# Substitutions in a minibinder against a putative rRNA methyltransferase H

The target is the putative ribosomal RNA large subunit methyltransferase H from Methanoregulaceae.

Target sequence: MQVQIVGVGKVREAYLQEGIREYLARIRPYFRVEVIDVRDEKIPPESPHGGNAPILEKEGERLLSAARGSGVIVLLDVAGEPWSSSDLANRISAWLMDGHSTVSFLIGGPLGVSERVRREAQHTVSLSRMTFPHQMVRLIILEQIYRAARIHRGDPYHK

Starting binder sequence: SGDAELAAEFAAMSAERFEEFAAELKRLLGETKALDYIRRLLQHKYDTFSPEKQEEFRRILLS

Structure prediction before any mutation:
Amino acid sequence: MQVQIVGVGKVREAYLQEGIREYLARIRPYFRVEVIDVRDEKIPPESPHGGNAPILEKEGERLLSAARGSGVIVLLDVAGEPWSSSDLANRISAWLMDGHSTVSFLIGGPLGVSERVRREAQHTVSLSRMTFPHQMVRLIILEQIYRAARIHRGDPYHK
Amino acid sequence: SGDAELAAEFAAMSAERFEEFAAELKRLLGETKALDYIRRLLQHKYDTFSPEKQEEFRRILLS
């Protein structure tokens, strides 16, 4: 099974990029994992008639295009259904047993996501009610996937 | 440019919100990793924060 993390925008900080590479190396024995960054849109300071819908539609199209062919699409959203690390582990185990080839976790930009992204997602999930900088959300979901992989194998997770 | 964006978010963050941020990051990443990432961000931009903000970060991270 392949896992994709598809996020709007780029991770620019070197220490976050290093952290992502470290997680990808740690997860590799359990799953094939990749992080895909799609282009963000510039947010004009004032848009009295269009709101943010054109931005969200363009970003949403890029997210869904990158996730094309995934058997399961999971949208990460602070307002989504709360999942614990155990909930995520149980879901990943079920997806493996169901024979899904690809599972994609989607991370929206600062303005959120389009309605189409919400409709296309099989799950809309909250890992925390706290809003994190979008660049850090990649690290957070990778840690949760690593925990899920360890739980699935029955491996101890040391402090 | 990326470090400036994250540092600006921390500089604008209230003490209460930073405590919540730190607590949730510790829960999600584990204490060691969460503190390491927070420390690395602060080390890169620490001197750009006011003395009051520097003390606030130190107090919260040591709790």

Every structure and binding outcome here comes from computation, not from experiment.

## Trial 1: T32S

T32S leaves the binder's predicted hold on the target about as it was. Thr32 sits in a binder loop with no persistent target contact, and serine makes none either, so the lost methyl group probably matters little. The starting design remains the parent.

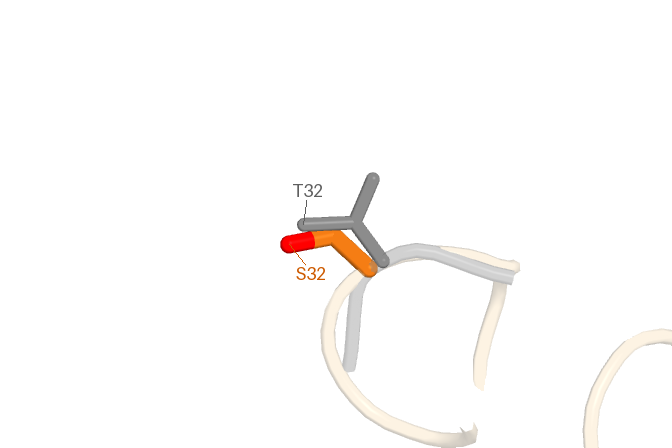
T32S has no target residue near enough to draw; close-ups show the old side chain in gray, the new one in orange and target residues in blue. Dashes in these pictures mark polar contacts in a single prediction; a bond that most other predictions lack is treated as absent in the text.

## Trial 2: L28R

With L28R, binding is expected to fall sharply relative to the parent. Leu28, in binder helix 2, rests against the target's Leu127, Phe132 and Ile140, while its backbone hydrogen bonds to Gln144 and Arg147. The variant cannot be placed reliably. A likely problem is that, in this parent, arginine brings a charge into a hydrophobic patch.

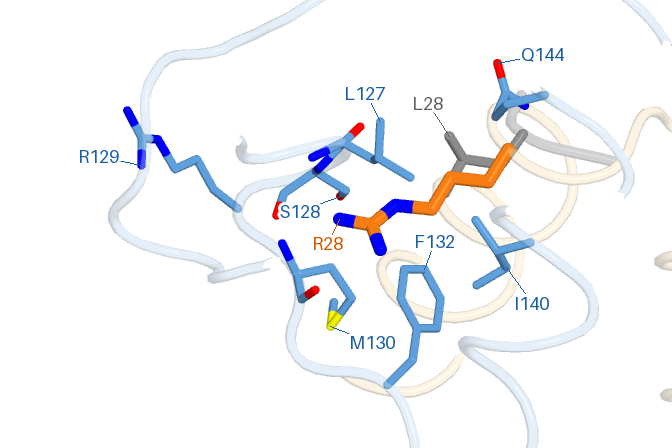
L28R is laid onto the parent's pose, near target Leu127, Phe132, Ile140 and Gln144.

## Trial 3: E24D

Consider E24D: predicted affinity is lower than the parent's. Glu24, in binder helix 2, hydrogen bonds to target Ser128 and lies against Met130. Aspartate keeps both interactions and also presses against Ser128. It has one methylene less of reach, but the contacts do not explain the loss.

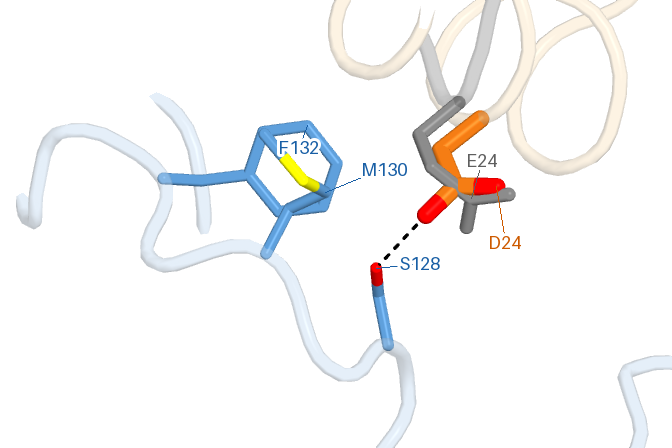
E24D is shown with target Ser128, Met130 and Phe132.

## Trial 4: R27E

R27E loosens the modelled hold on the target. Arg27, in binder helix 2, hydrogen bonds to the backbone of target Leu127, and its own backbone bonds to target Arg147. The variant's placement is uncertain. Glutamate cannot donate a hydrogen bond to a backbone carbonyl as arginine does, which may account for the drop.

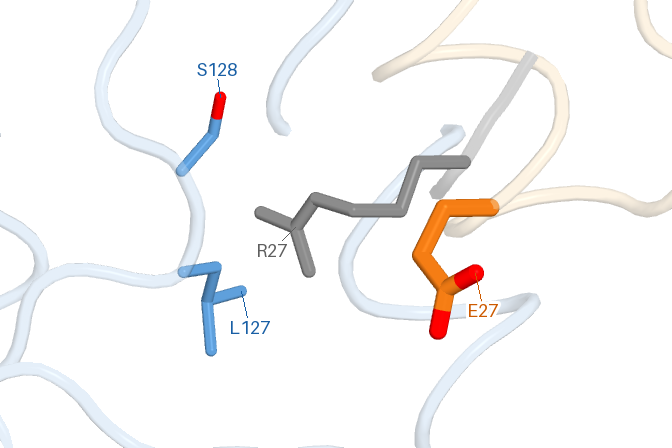
R27E is shown beside target Leu127 and Ser128.

## Trial 5: E24K

Once E24K is introduced, binding is expected to decrease greatly. No dependable pose emerges to show what becomes of the contacts with target Ser128 and Met130. Lysine cannot accept a hydrogen bond, and it would put a positive charge near target Arg129, so both effects may contribute.

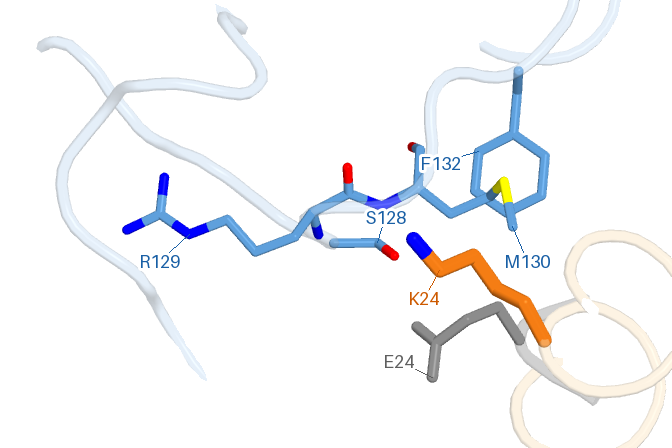
E24K is overlaid on the parent's pose, with target Ser128, Arg129, Met130 and Phe132.

## Trial 6: L28R/L29F

Take L28R/L29F: predicted affinity is lowered relative to the parent. Binder Leu29 contacts target Ile140 and Glu143, extending the patch covered by its neighbour Leu28. Replacing both leucines leaves the binding mode unresolved. The loss is milder than with L28R alone, for reasons the contacts cannot supply, and the starting design is still the parent.

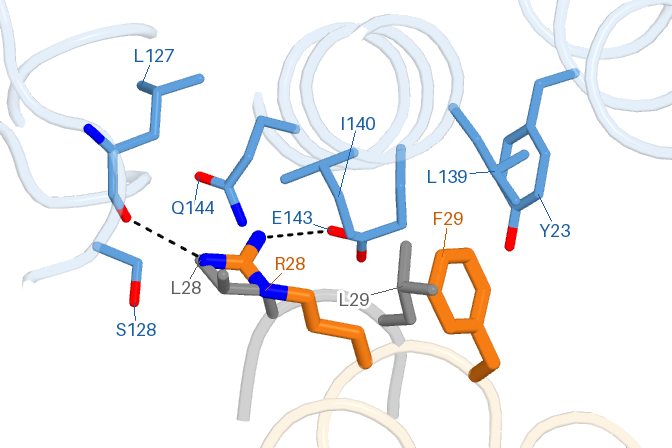
L28R/L29F is shown among target Tyr23, Leu127, Ile140, Glu143 and Gln144.

## Trial 7: L28R/K33P

L28R/K33P makes the predicted hold much tighter. Binder Arg28 gives up leucine's packing against target Phe132 and Ile140 but stays against Leu127. It now hydrogen bonds to target Gln144 and to the backbones of Trp83 and Leu127, a good use of a long side chain tipped with several donors.

In binder helix 3, Pro33 keeps lysine's packing against target Tyr23. It loses the hydrogen bond to that residue and a salt bridge to target Glu143, but also removes a positive charge near target Arg26. Elsewhere, binder Phe10 gains contact with target Met136, and the backbones of binder Leu29 and Ala34 bond to target Arg147 and Tyr23, respectively. Binder Arg27 loses its hydrogen bonds, and Leu25 no longer meets the target's Met136.

Since L28R alone does badly, proline may let the binder settle where arginine finds polar partners. K33P is not tested alone, so arginine's share of the gain is unknown. The double variant becomes the parent.

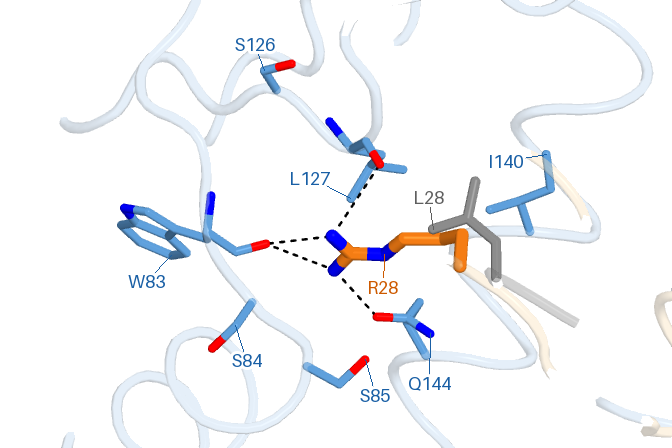
L28R is shown with target Trp83, Leu127, Ile140 and Gln144.

## Trial 8: T32S

With T32S on the new parent, binding is expected to stay about level. Binder Thr32 now grazes target Tyr23, Glu143, Arg147 and Tyr157, whereas serine sits against Glu143. Either small polar residue seems adequate, and the parent keeps threonine.

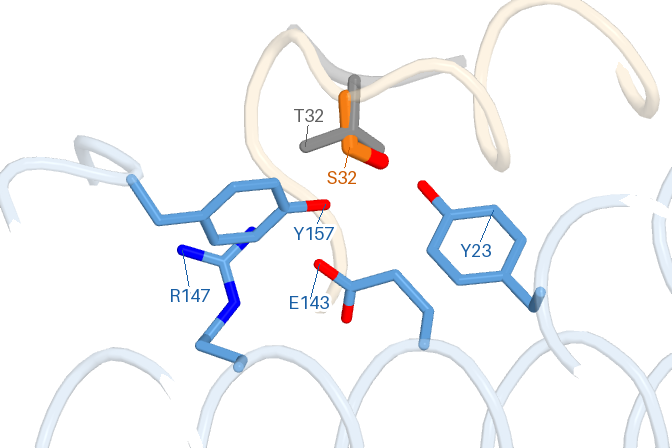
T32S is shown with target Tyr23, Glu143, Arg147 and Tyr157.

## Trial 9: E20K/L29R

For E20K/L29R, computed affinity is far below the parent's. Glu20, in binder helix 2, forms a salt bridge with target Arg129 and touches Met130, while binder Leu29 covers target Ile140 and Glu143. The variant has no trustworthy pose. Lysine could repel Arg129, and arginine could spoil the packing on Ile140, but the two effects cannot be separated.

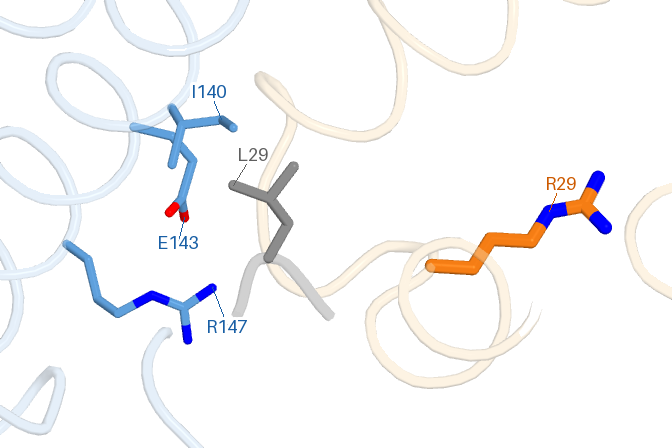
L29R is laid onto the parent's pose, beside target Ile140, Glu143 and Arg147.

## Trial 10: P33A

P33A leaves the modelled grip much looser. Binder Pro33 lies against target Tyr23, and with alanine the complex is no longer well defined. Alanine is also uncharged, so avoiding repulsion from target Arg26 is evidently not enough. Proline's ring packing or its restrained backbone probably matters.

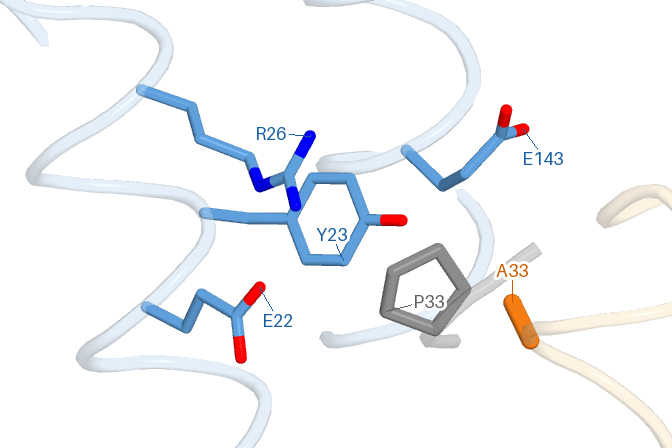
P33A is overlaid on the parent's pose, with target Glu22, Tyr23, Arg26 and Glu143.

## Trial 11: E24Y

With E24Y, binding is expected to drop steeply. In this parent, binder Glu24 hydrogen bonds to target Ser128, pairs with Arg129 and contacts Met130 and Phe132. The tyrosine variant cannot be positioned with confidence. Together with E24D and E24K, this suggests that the site favors both glutamate's charge and its length.

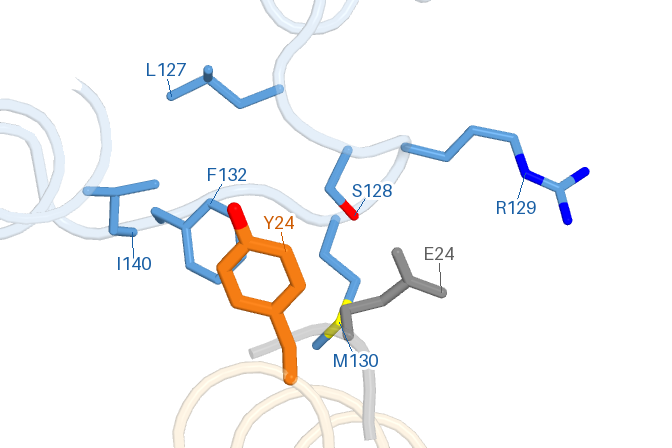
E24Y is shown with target Ser128, Arg129, Met130 and Phe132.

## Trial 12: K45F

Consider K45F: predicted affinity is raised relative to the parent. Lys45, in binder helix 3, forms a salt bridge with target Glu13, and phenylalanine lies against that residue instead. The backbone of binder Asp3 gains a hydrogen bond to the same glutamate, while binder Ile38 loses contact with target Ile140. Salt bridges exposed to water are often worth little, so a ring covering the glutamate's methylenes may be the better trade. K45F is carried forward.

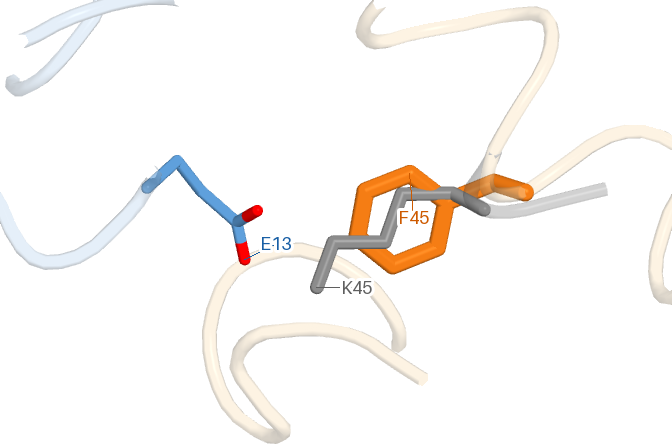
K45F is shown beside target Glu13.

## Trial 13: L29F/A34L

L29F/A34L greatly weakens the predicted hold. Binder Phe29 still meets target Ile140 and Glu143 but loses the backbone bond to Arg147. In binder helix 3, Leu34 keeps alanine's contacts with target Tyr23, Leu139 and Glu143 and adds Ile140.

Polar contacts appear elsewhere, including a salt bridge from binder Arg40 to target Glu18. However, binder Arg28 and Asp3 lose their bonds to target Trp83 and Glu13, respectively. Two larger side chains on one patch may shift the whole binder, though neither can be blamed individually.

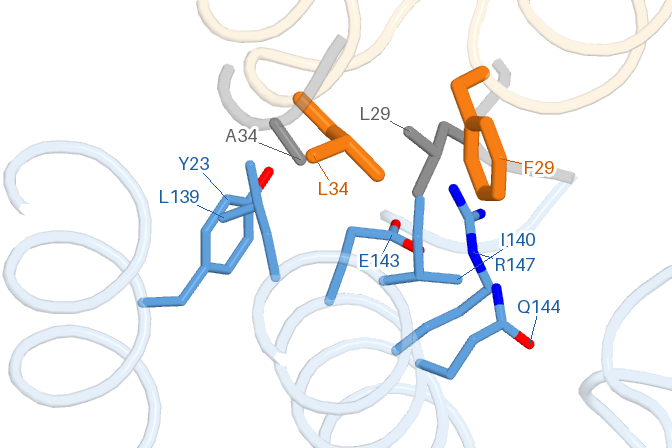
L29F/A34L is shown with target Tyr23, Leu139, Ile140, Glu143 and Arg147.

## Trial 14: F10W/R28W

Once F10W/R28W is introduced, binding is expected to decrease sharply. In binder helix 1, Trp10 touches target Met136 just as phenylalanine does. Binder Trp28 spreads over more of the target, including Ser84, Ser85, Leu88, Phe132 and Ile140, and keeps the bond to the Leu127 backbone. It lacks arginine's side-chain bonds to target Trp83 and Gln144. Extra packing may not repay those bonds, although Trp10 could also be responsible.

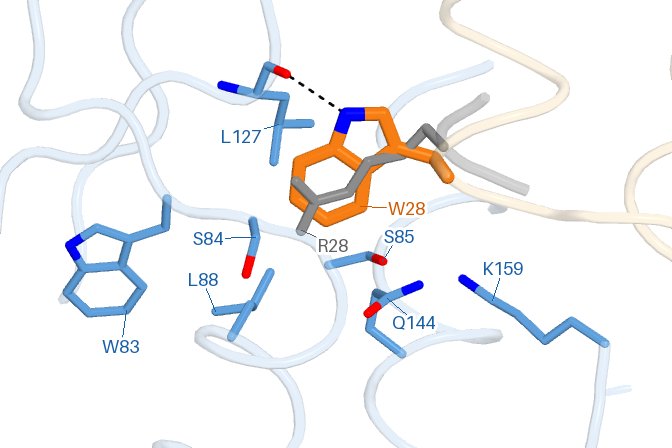
R28W is shown with target Trp83, Ser84, Ser85, Leu88, Leu127 and Gln144.

## Trial 15: D3E

Take D3E: computed affinity is lowered. Asp3, in the binder's N-terminal loop, touches target Glu13 and bonds to it through the backbone despite their like charges. Glutamate keeps the packing and avoids the close approach of charges but loses the hydrogen bond, which may be the more important interaction.

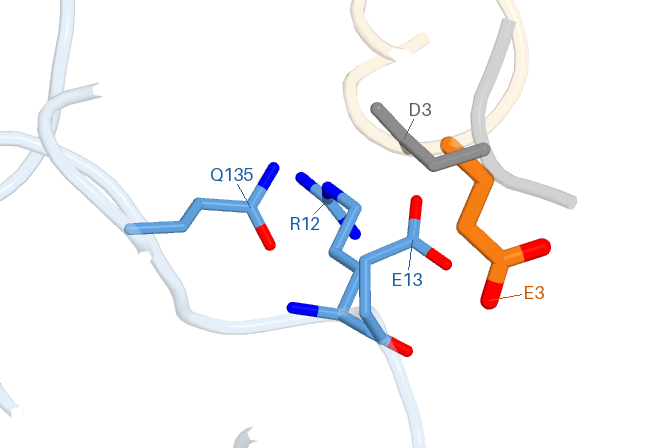
D3E is shown with target Arg12, Glu13 and Gln135.

## Trial 16: L25F

L25F leaves the predicted hold far looser than the parent's. Leu25, in binder helix 2, sits against target Phe132, and the variant finds no convincing pose. Both residues are hydrophobic, so the size and rigidity of the ring are the likelier problem.

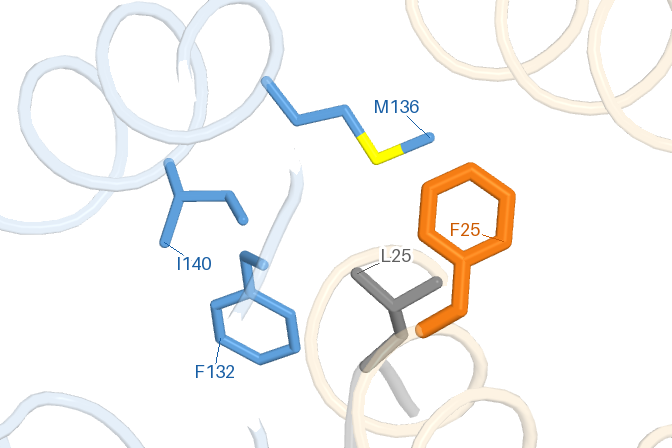
L25F is laid onto the parent's pose, near target Phe132, Met136 and Ile140.

## Trial 17: L29N

With L29N, binding is expected to fall far below the parent's. Binder Leu29 covers target Ile140 and Glu143, and the variant's placement is unreliable. Asparagine is close to leucine in size but polar, which points to a need for hydrophobic contact here.

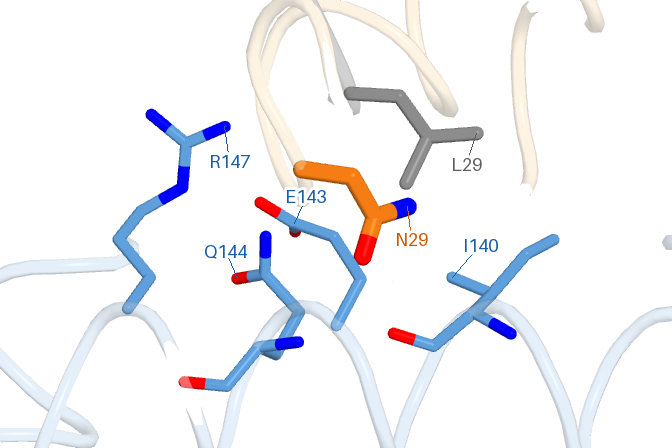
L29N is overlaid on the parent's pose, with target Ile140, Glu143, Gln144 and Arg147.

## The resulting design: L28R/K33P/K45F

The best design carries L28R/K33P/K45F. It is predicted to bind far better than the starting design, and its interface is modelled with confidence.

Final sequence: SGDAELAAEFAAMSAERFEEFAAELKRRLGETPALDYIRRLLQHFYDTFSPEKQEEFRRILLS

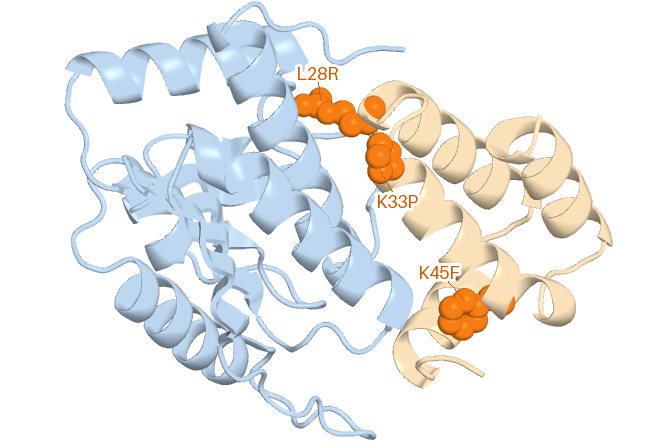
The whole complex shows the target in pale blue and the binder in pale orange, with the L28R/K33P/K45F side chains as orange spheres.

## What this target wants from a binder

The predictions favor a closely fitted hydrophobic centre. Binder Phe10, Phe21, Leu25, Leu29, Ala34 and Ile38 cover the target's Phe132, Met136, Leu139 and Ile140. Among the residues tried, leucine is preferred at binder positions 25 and 29.

Around that centre, they favor binder Arg28 together with Pro33: the arginine bonds to target Gln144 and the Trp83 and Leu127 backbones, while the proline lies against target Tyr23. Binder position 24 does best with glutamate, facing target Ser128 and Arg129. Beside target Glu13, the models prefer phenylalanine to lysine at binder position 45, and aspartate to glutamate at position 3. Binder position 32 accepts threonine or serine.

In the binder, the predictions argue against Arg28 without Pro33, a shorter, positive or aromatic residue at 24, phenylalanine at 25 and a polar residue at 29. Glutamate at 27 is disfavored, at least in the starting design. The pairs E20K/L29R, L29F/A34L and F10W/R28W are also best avoided, even though the last two add packing.